# Nanobody variants against a Helicobacter rhodanese domain-containing protein

The target is a rhodanese domain-containing protein from Helicobacter, or one domain of it: MQYYGKNYKSLAKAVYKEDLKDILENEEWICVDIRMPEDFRRGHLRGARNITTQEELQEVLNQDKKILINCYLGHSASLLGTDLVEAGYLNIYYLDEAVANCL

The starting nanobody, numbered sequentially along its chain: DVQLVESGGGLVQPGGSLRLSCAASGFTVNSRLMGWFRQAPGKEREFIGAIFPRSGIPFYAVSVKGRFTISRDNSKNTLYLQMNSLRPEDTAVYYCAAVVGKGGMLPGKLYWGQGTLVTVSS

Predicted structure:
């Protein structure tokens, strides 16, 4: 069992600001923002989806694509990443930085 | 042995609120994917929402988004469902559930509680 991340540890793979140019608006990736809708509307990663329902999450998980999860600081995303890897999803990544620094 | 015991159901007027509890034994509530379901008479059991074990992040069916909140209290080993702005169509038997396998996802095999009846009527 291998953990990733400089700031928050996870079984999901960590992503940093410098990686985003290859990920954002790349059709091999889906970017999921789990923050409150108000903060999502004030600014979010380009092309990200604000996922708040199980149907939305399952729809994303059913696609054969790489999934980047962001929260505010990386902590909640790191925990959800571990949850999803333990549930058997293999293409799970999380932003291990404050999203505000990446906008 | 895993057991889930729901409580808190009852009769409530439209627009009202009710909090359901699910006391868990045989595992800790933060060790498995857990959730709530409901079944109205003559209908299939409907998923309401779930909470991931490590992250504690809940997610909800569209039908209840904004009205229902899932939470847990690890010290009491209890899962909660707070229901607000209740409508007659929310009338159902409400069930607590936990995935059987470590790392399982819904709709996989589940442990079920016995259910608690919620009736929303004038």
């Amino acid at each position: 069992m291998q953990y990733y991340g400089k700031n928050y540890k996870s079984l999901a793979k960590a992503v940093y600001k410098e990686d985003l140019k290859d990920i954002l608006e790349n059709e091999e990736w889906i970017c999921v923002d789990i923050r409150m809708p108000e903060d999502f509307r004030r600014g979010h990663l380009r092309g990200a989806r604000n996922i708040t329902t199980q149907e939305e999450l399952q729809e994303v998980l059913n696609q054969d694509k790489k999934i980047l999860i962001n929260c505010y600081l990386g902590h909640s995303a790191s925990l959800l990443g571990t949850d999803l890897v333990e549930a058997g999803y293999l293409n799970i990544y999380y932003l291990d930085e404050a999203v505000a620094n990446c906008l | 042995d895993v057991q889930l015991v729901e409580s808190g159901g009852g009769l409530v007027q439209p627009g009202g609120s009710l909090r359901l509890s699910c006391a868990a034994s045989g595992f800790t509530v933060n060790s498995r994917l857990m959730g709530w379901f409901r079944q109205a008479p003559g209908k299939e059991r409907e998923f309401i929402g779930a909470i991931f074990p490590r992250s504690g992040i809940p997610f909800y069916a569209v039908s209840v988004k904004g009205r229902f909140t899932i939470s847990r209290d690890n010290s009491k080993n209890t899962l909660y469902l707070q229901m607000n702005s209740l409508r007659p169509e929310d009338t159902a038997v409400y069930y607590c559930a936990a995935v059987v396998g470590k790392g399982g996802m819904l709709p996989g095999k589940l442990y079920w509680g016995q259910g608690t009846l919620v009736t929303v009527s004038s």

All structures and binding outcomes here are computed predictions rather than measurements.

## Variant 1: P53G

Problem: How would you describe the impact of P53G, in the binder's CDR2 loop, on binding?

Solution: Negative, the prediction says. P53 rests against target D83, and with glycine the complex cannot be modelled reliably. The starting design remains the current lead.

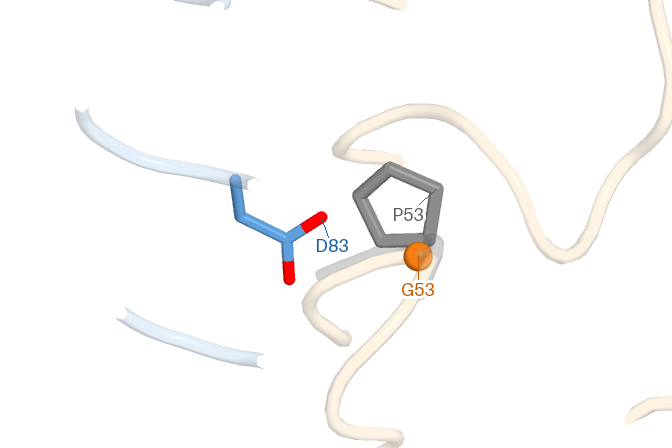
P53G beside target D83, with the old side chain in gray, the new in orange and the target's residues in blue. In every panel, a dashed line is a polar contact in that particular model; the text counts only contacts that most of the models share.

## Variant 2: P53V

Problem: Might P53V make this a weaker binder?

Solution: Yes, it is predicted to be weaker. Valine offers a nonpolar side chain in place of the ring that meets target D83, yet no dependable pose emerges. Nonpolar character alone seems insufficient.

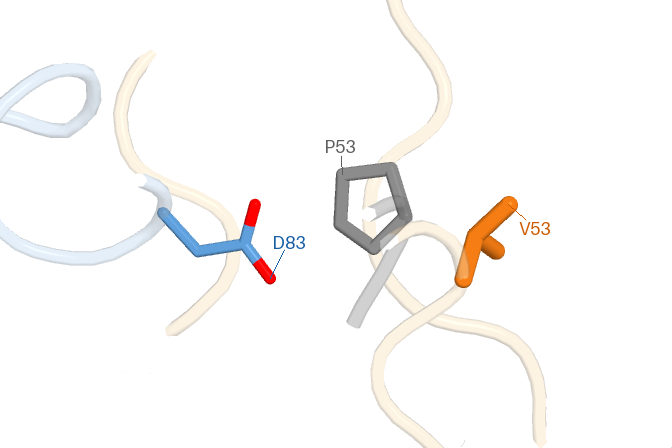
P53V beside target D83.

## Variant 3: P53H

Problem: Is P53H harmful or helpful?

Solution: Neither, apparently, in the computed ranking. The pose is uncertain, however, so contacts cannot explain how histidine stands in for proline at target D83. The current lead keeps P53.

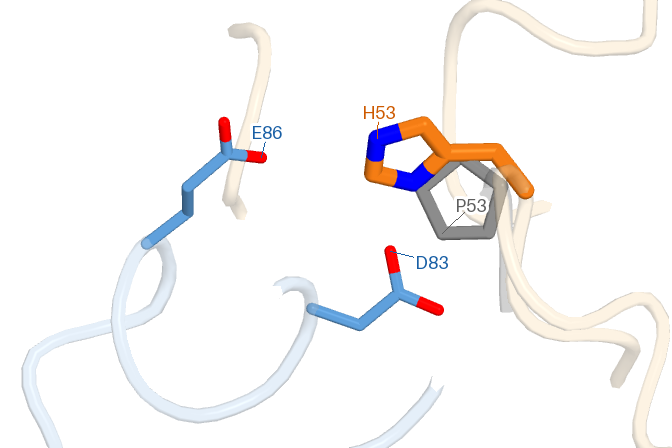
P53H with target D83 and E86.

## Variant 4: F52V

Problem: With F52V, also in CDR2, is binding tightened or loosened?

Solution: Loosened, by the look of the prediction. F52 lies against target L57, L80, D83 and L84, a largely hydrophobic helical surface. The variant has no reliable pose, perhaps because valine is too short to span those leucines.

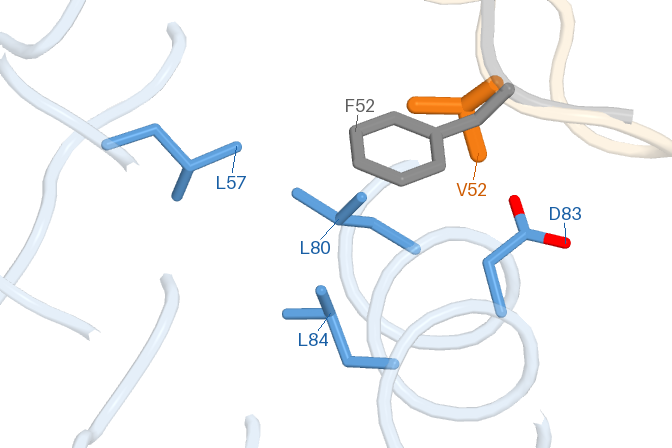
F52V overlaid on the earlier design's pose, with target L57, L80, D83 and L84.

## Variant 5: S55V

Problem: Does the CDR2 variant S55V bind more tightly than the current lead?

Solution: No; predicted binding is weaker. S55 touches target L79 and L80 and hydrogen-bonds to target D83 through both backbone and side chain. Valine has no hydroxyl to offer that carboxylate, which may be why no convincing complex forms.

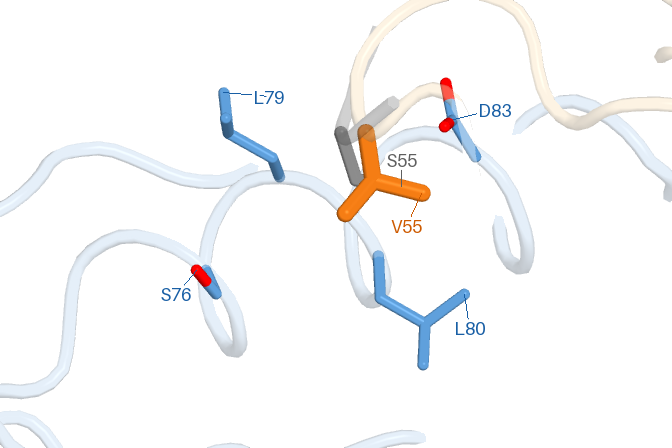
S55V with target S76, L79, L80 and D83.

## Variant 6: S55L

Problem: What is the impact of S55L on binding?

Solution: Negative, as modelled. Leucine might seem a natural partner for target L79 and L80, but the binder's placement becomes uncertain. Extra hydrophobic surface apparently cannot replace serine's fit beside target D83.

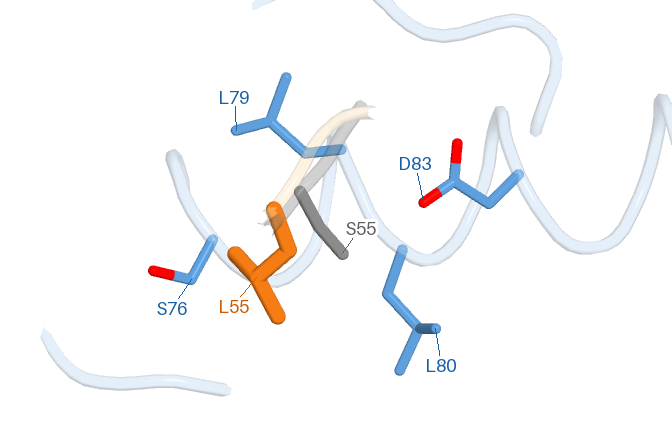
S55L with target S76, L79, L80 and D83.

## Variant 7: F59K

Problem: Can you tell me whether F59K, at the end of CDR2, weakens binding?

Solution: Yes, a weaker binder is expected. F59 lies along target T53, Q54 and L57, whereas lysine yields no trustworthy pose. A charged group is probably costly where the ring meets a leucine.

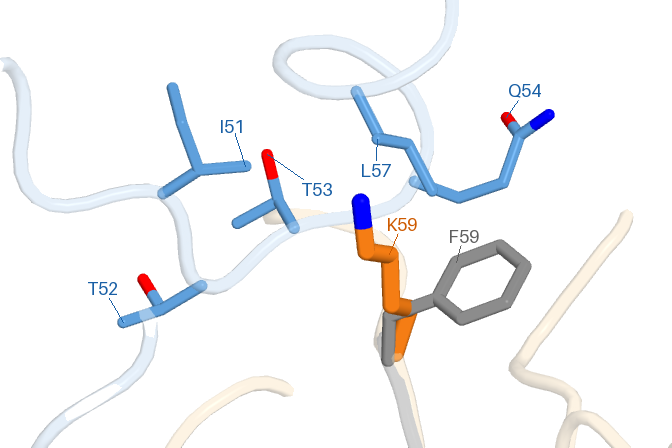
F59K overlaid on the earlier design's pose, with target I51, T52, T53, Q54 and L57.

## Variant 8: S55G

Problem: Does S55G help or harm?

Solution: It harms predicted binding, and leaves the pose unresolved. Glycine cannot crowd its neighbours, so bulk alone does not account for the results at this position. The shared loss is the hydroxyl that bonds to target D83.

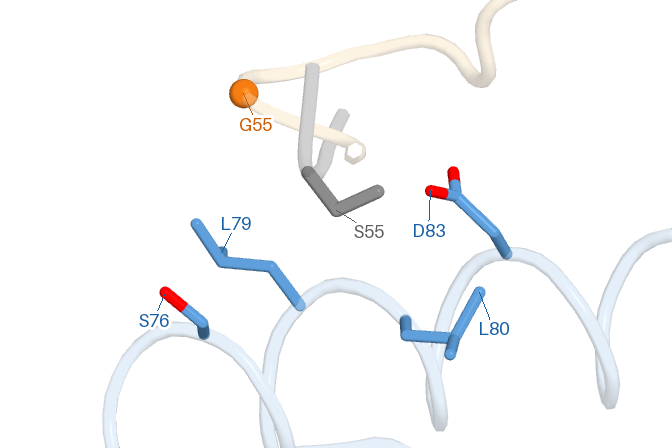
S55G overlaid on the earlier design's pose, with target S76, L79, L80 and D83.

## Variant 9: F52I

Problem: Does F52I tighten or loosen the hold on the target?

Solution: It loosens it, according to the model, which finds no firm placement. Isoleucine is hydrophobic and larger than valine, but its branched shape presumably cannot cover target L57, L80 and L84 as a flat ring does.

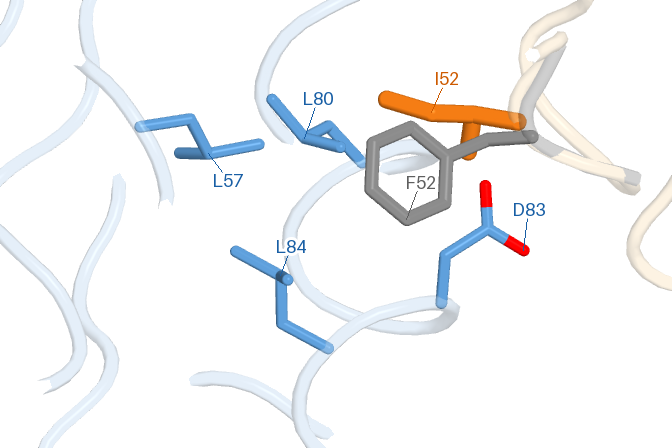
F52I overlaid on the earlier design's pose, with target L57, L80, D83 and L84.

## Variant 10: F52H

Problem: Does the F52H variant bind more tightly than the current lead?

Solution: No; computed binding is weaker, with no dependable pose. Histidine supplies a flat ring, but a smaller, more polar one. The target's leucines seem to need both the shape and the hydrophobicity of phenylalanine.

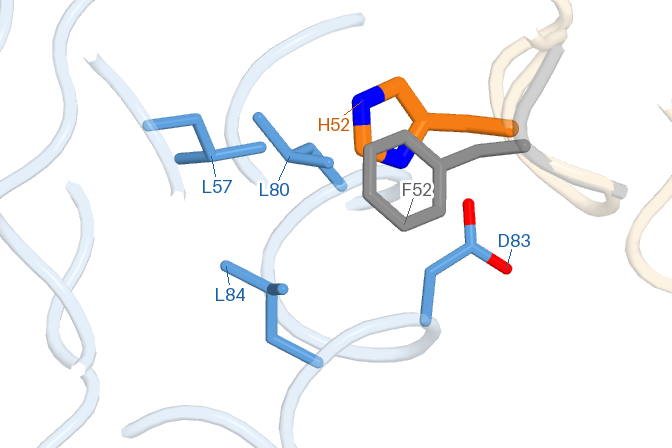
F52H overlaid on the earlier design's pose, with target L57, L80, D83 and L84.

## Variant 11: F59M

Problem: How would you describe the effect of F59M?

Solution: Negligible, in the prediction. Methionine preserves the contacts with target T53, Q54 and L57. Taken with the lysine result, this suggests that the site needs nonpolar bulk but can do without a ring. The current lead retains F59.

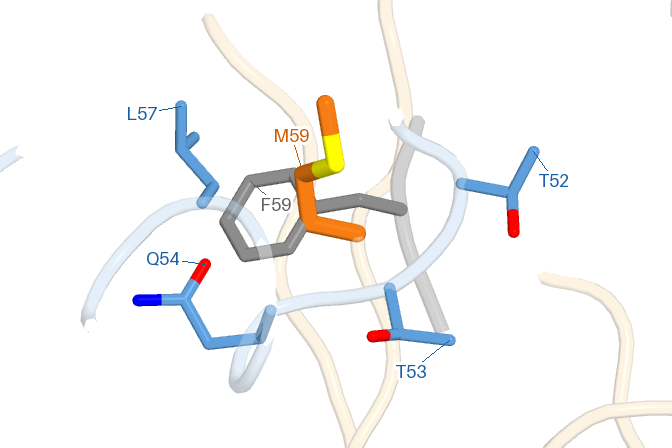
F59M with target T52, T53, Q54 and L57.

## Variant 12: S55F

Problem: Would you say S55F makes a weaker binder?

Solution: Yes, weaker as predicted, and without a reliable pose. Phenylalanine gives up the side-chain hydrogen bond to target D83, as valine, leucine and glycine do. Large and small replacements all fall short, again pointing to the hydroxyl.

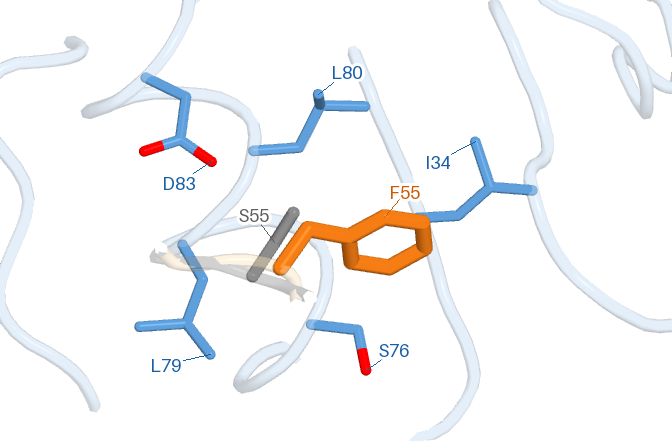
S55F with target I34, S76, L79, L80 and D83.

## Variant 13: G103R

Problem: Is G103R, in CDR3, harmful or helpful?

Solution: Neither, as far as the model shows. G103 only grazes target E86 and A87. Arginine settles against that glutamate, while binder M105 loses contact with target A87, so gain and loss may cancel. The mutation is not carried forward.

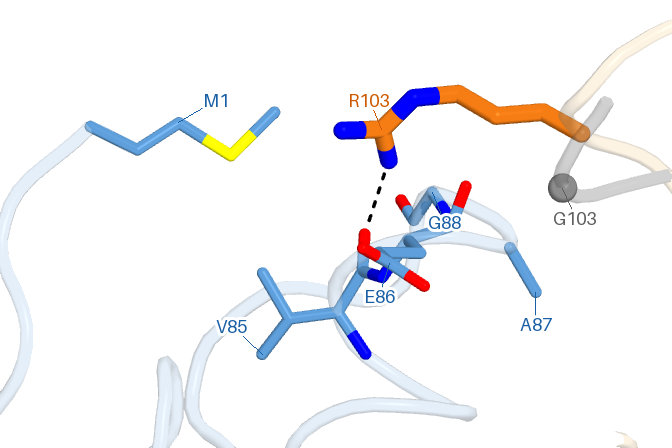
G103R with target M1, V85, E86, A87 and G88.

## Variant 14: R54I

Problem: With R54I, in CDR2, is binding tightened or loosened?

Solution: Tightened, and by a large predicted margin. R54 contacts target T82, D83 and E86, forming a salt bridge with the last. Isoleucine gives up target E86 and gains L79, while keeping T82, D83 and the backbone hydrogen bond to D83.

The new nonpolar contact may help, or the long, charged arginine may simply fit poorly despite its salt bridge. This variant becomes the current lead.

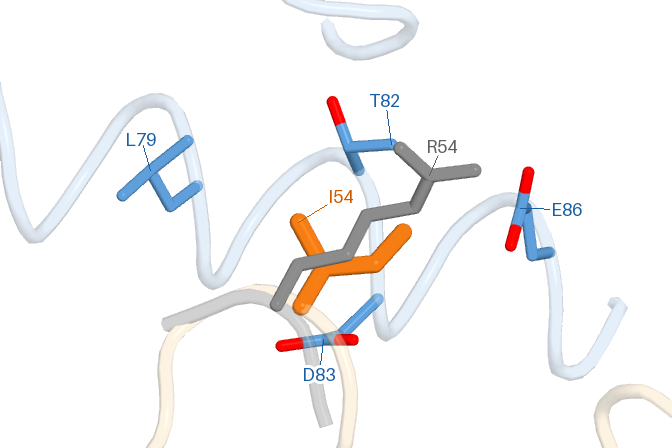
R54I with target L79, T82, D83 and E86.

## Variant 15: F52Y

Problem: Does adding F52Y give tighter binding than the current lead?

Solution: No; predicted binding is far weaker, and no credible pose remains. Tyrosine adds only a hydroxyl to the ring that meets target L57, L80, D83 and L84. That surface may have neither room nor a well-placed partner for it.

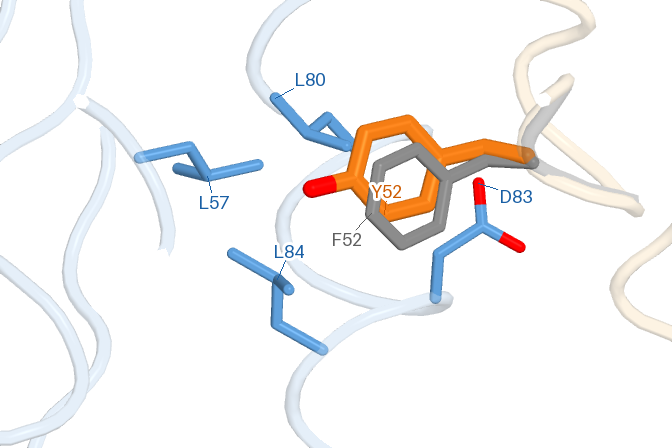
F52Y overlaid on the earlier design's pose, with target L57, L80, D83 and L84.

## Variant 16: P107T

Problem: What impact does P107T, in CDR3, have on binding?

Solution: A positive one, the model indicates. P107 has no consistent contact with the target, and threonine merely brushes target Q58. Meanwhile, binder I54 loses target T82, and binder M105 loses target A87 and Y89.

These contacts do not explain the gain, though removing proline may let the loop rearrange. The current lead is now R54I/P107T.

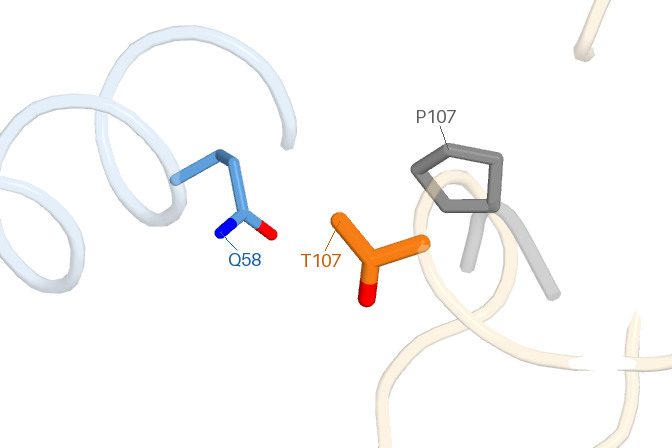
P107T beside target Q58.

## Variant 17: P53R

Problem: Back in CDR2, might P53R weaken the binder?

Solution: Yes, it is predicted to be far weaker. Arginine replaces the compact ring against target D83, and the binder can no longer be placed with confidence. An opposite charge nearby is evidently no guarantee of a useful salt bridge.

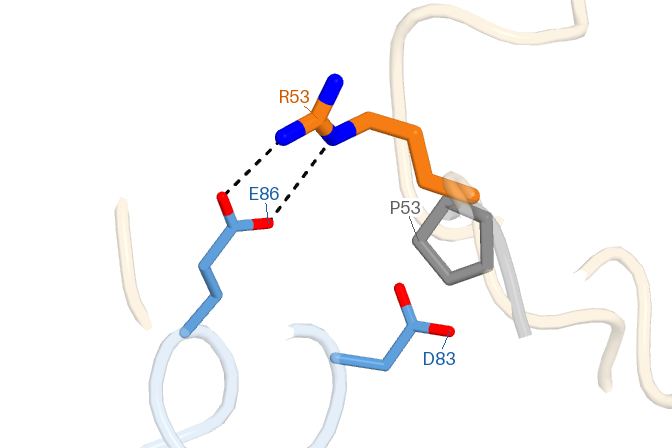
P53R with target D83 and E86.

## Variant 18: I54N

Problem: Is I54N helpful or harmful?

Solution: Neither, by the computed comparison. Asparagine loses target L79, keeps the packing and backbone bond at target D83, and adds hydrogen bonds to target D83 and E86.

Since a polar residue does about as well as isoleucine, the R54I gain may owe more to removing arginine than to adding hydrophobicity. I54 stays in the current lead.

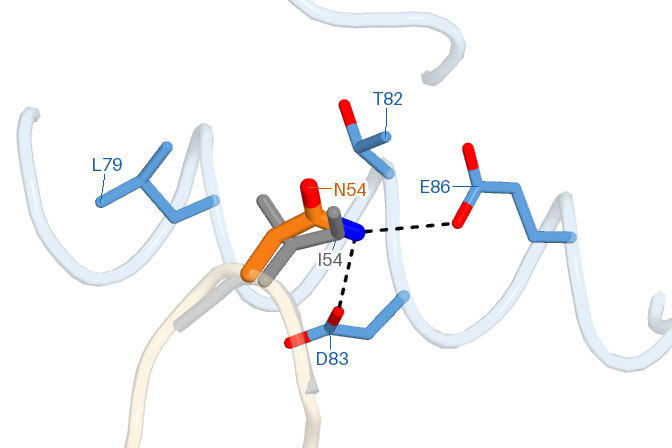
I54N with target L79, T82, D83 and E86.

## Variant 19: P58V

Problem: Does the CDR2 variant P58V bind more tightly than the current lead?

Solution: Yes, it is predicted to bind more tightly. Neither proline nor valine steadily touches the target, and binder K65 loses its packing against target T52 and T53, so direct contacts leave the gain unexplained. Possibly the backbone around neighbouring binder I57 and F59 adjusts. The mutation is kept.

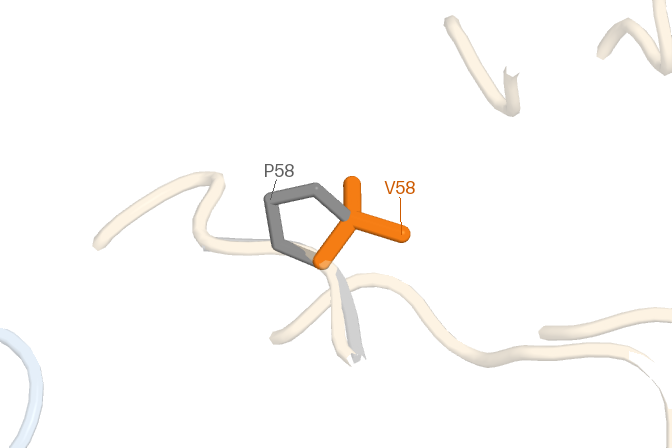
P58V, with no target residue close enough to be drawn.

## What this target wants from a binder

The best design overall is R54I/P58V/P107T, predicted to bind far better than the start: DVQLVESGGGLVQPGGSLRLSCAASGFTVNSRLMGWFRQAPGKEREFIGAIFPISGIVFYAVSVKGRFTISRDNSKNTLYLQMNSLRPEDTAVYYCAAVVGKGGMLTGKLYWGQGTLVTVSS

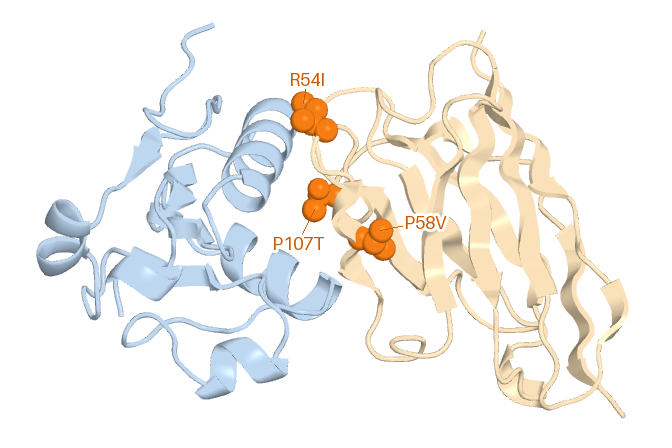
The whole final complex, with the target in pale blue, the binder in pale orange and the side chains changed by R54I/P58V/P107T as orange spheres.

In this confidently modelled complex, CDR2 carries most of the interface. Binder F52, I57 and F59 all meet target L80, while binder I54 and S55 hydrogen-bond to target D83. Framework residues F47, Y60, V62 and K65 engage the target from T52 to E55, and in CDR3, K102 and G103 bond to the backbone of target E86 and A87, respectively.

The predictions favor phenylalanine at binder position 52, against the target's leucines, and serine at 55, with its hydroxyl on target D83. They favor nonpolar bulk at binder position 59, either phenylalanine or methionine, and a medium-sized, uncharged residue at 54, either isoleucine or asparagine. Proline suits 53, where histidine ranks similarly but with an uncertain pose. Valine at 58 and threonine at 107 are preferred to proline, probably through indirect effects.

They disfavor smaller or more polar replacements for binder F52, loss of the hydroxyl at 55, glycine, valine or arginine at 53, lysine at 59, and arginine at 54, even with its salt bridge.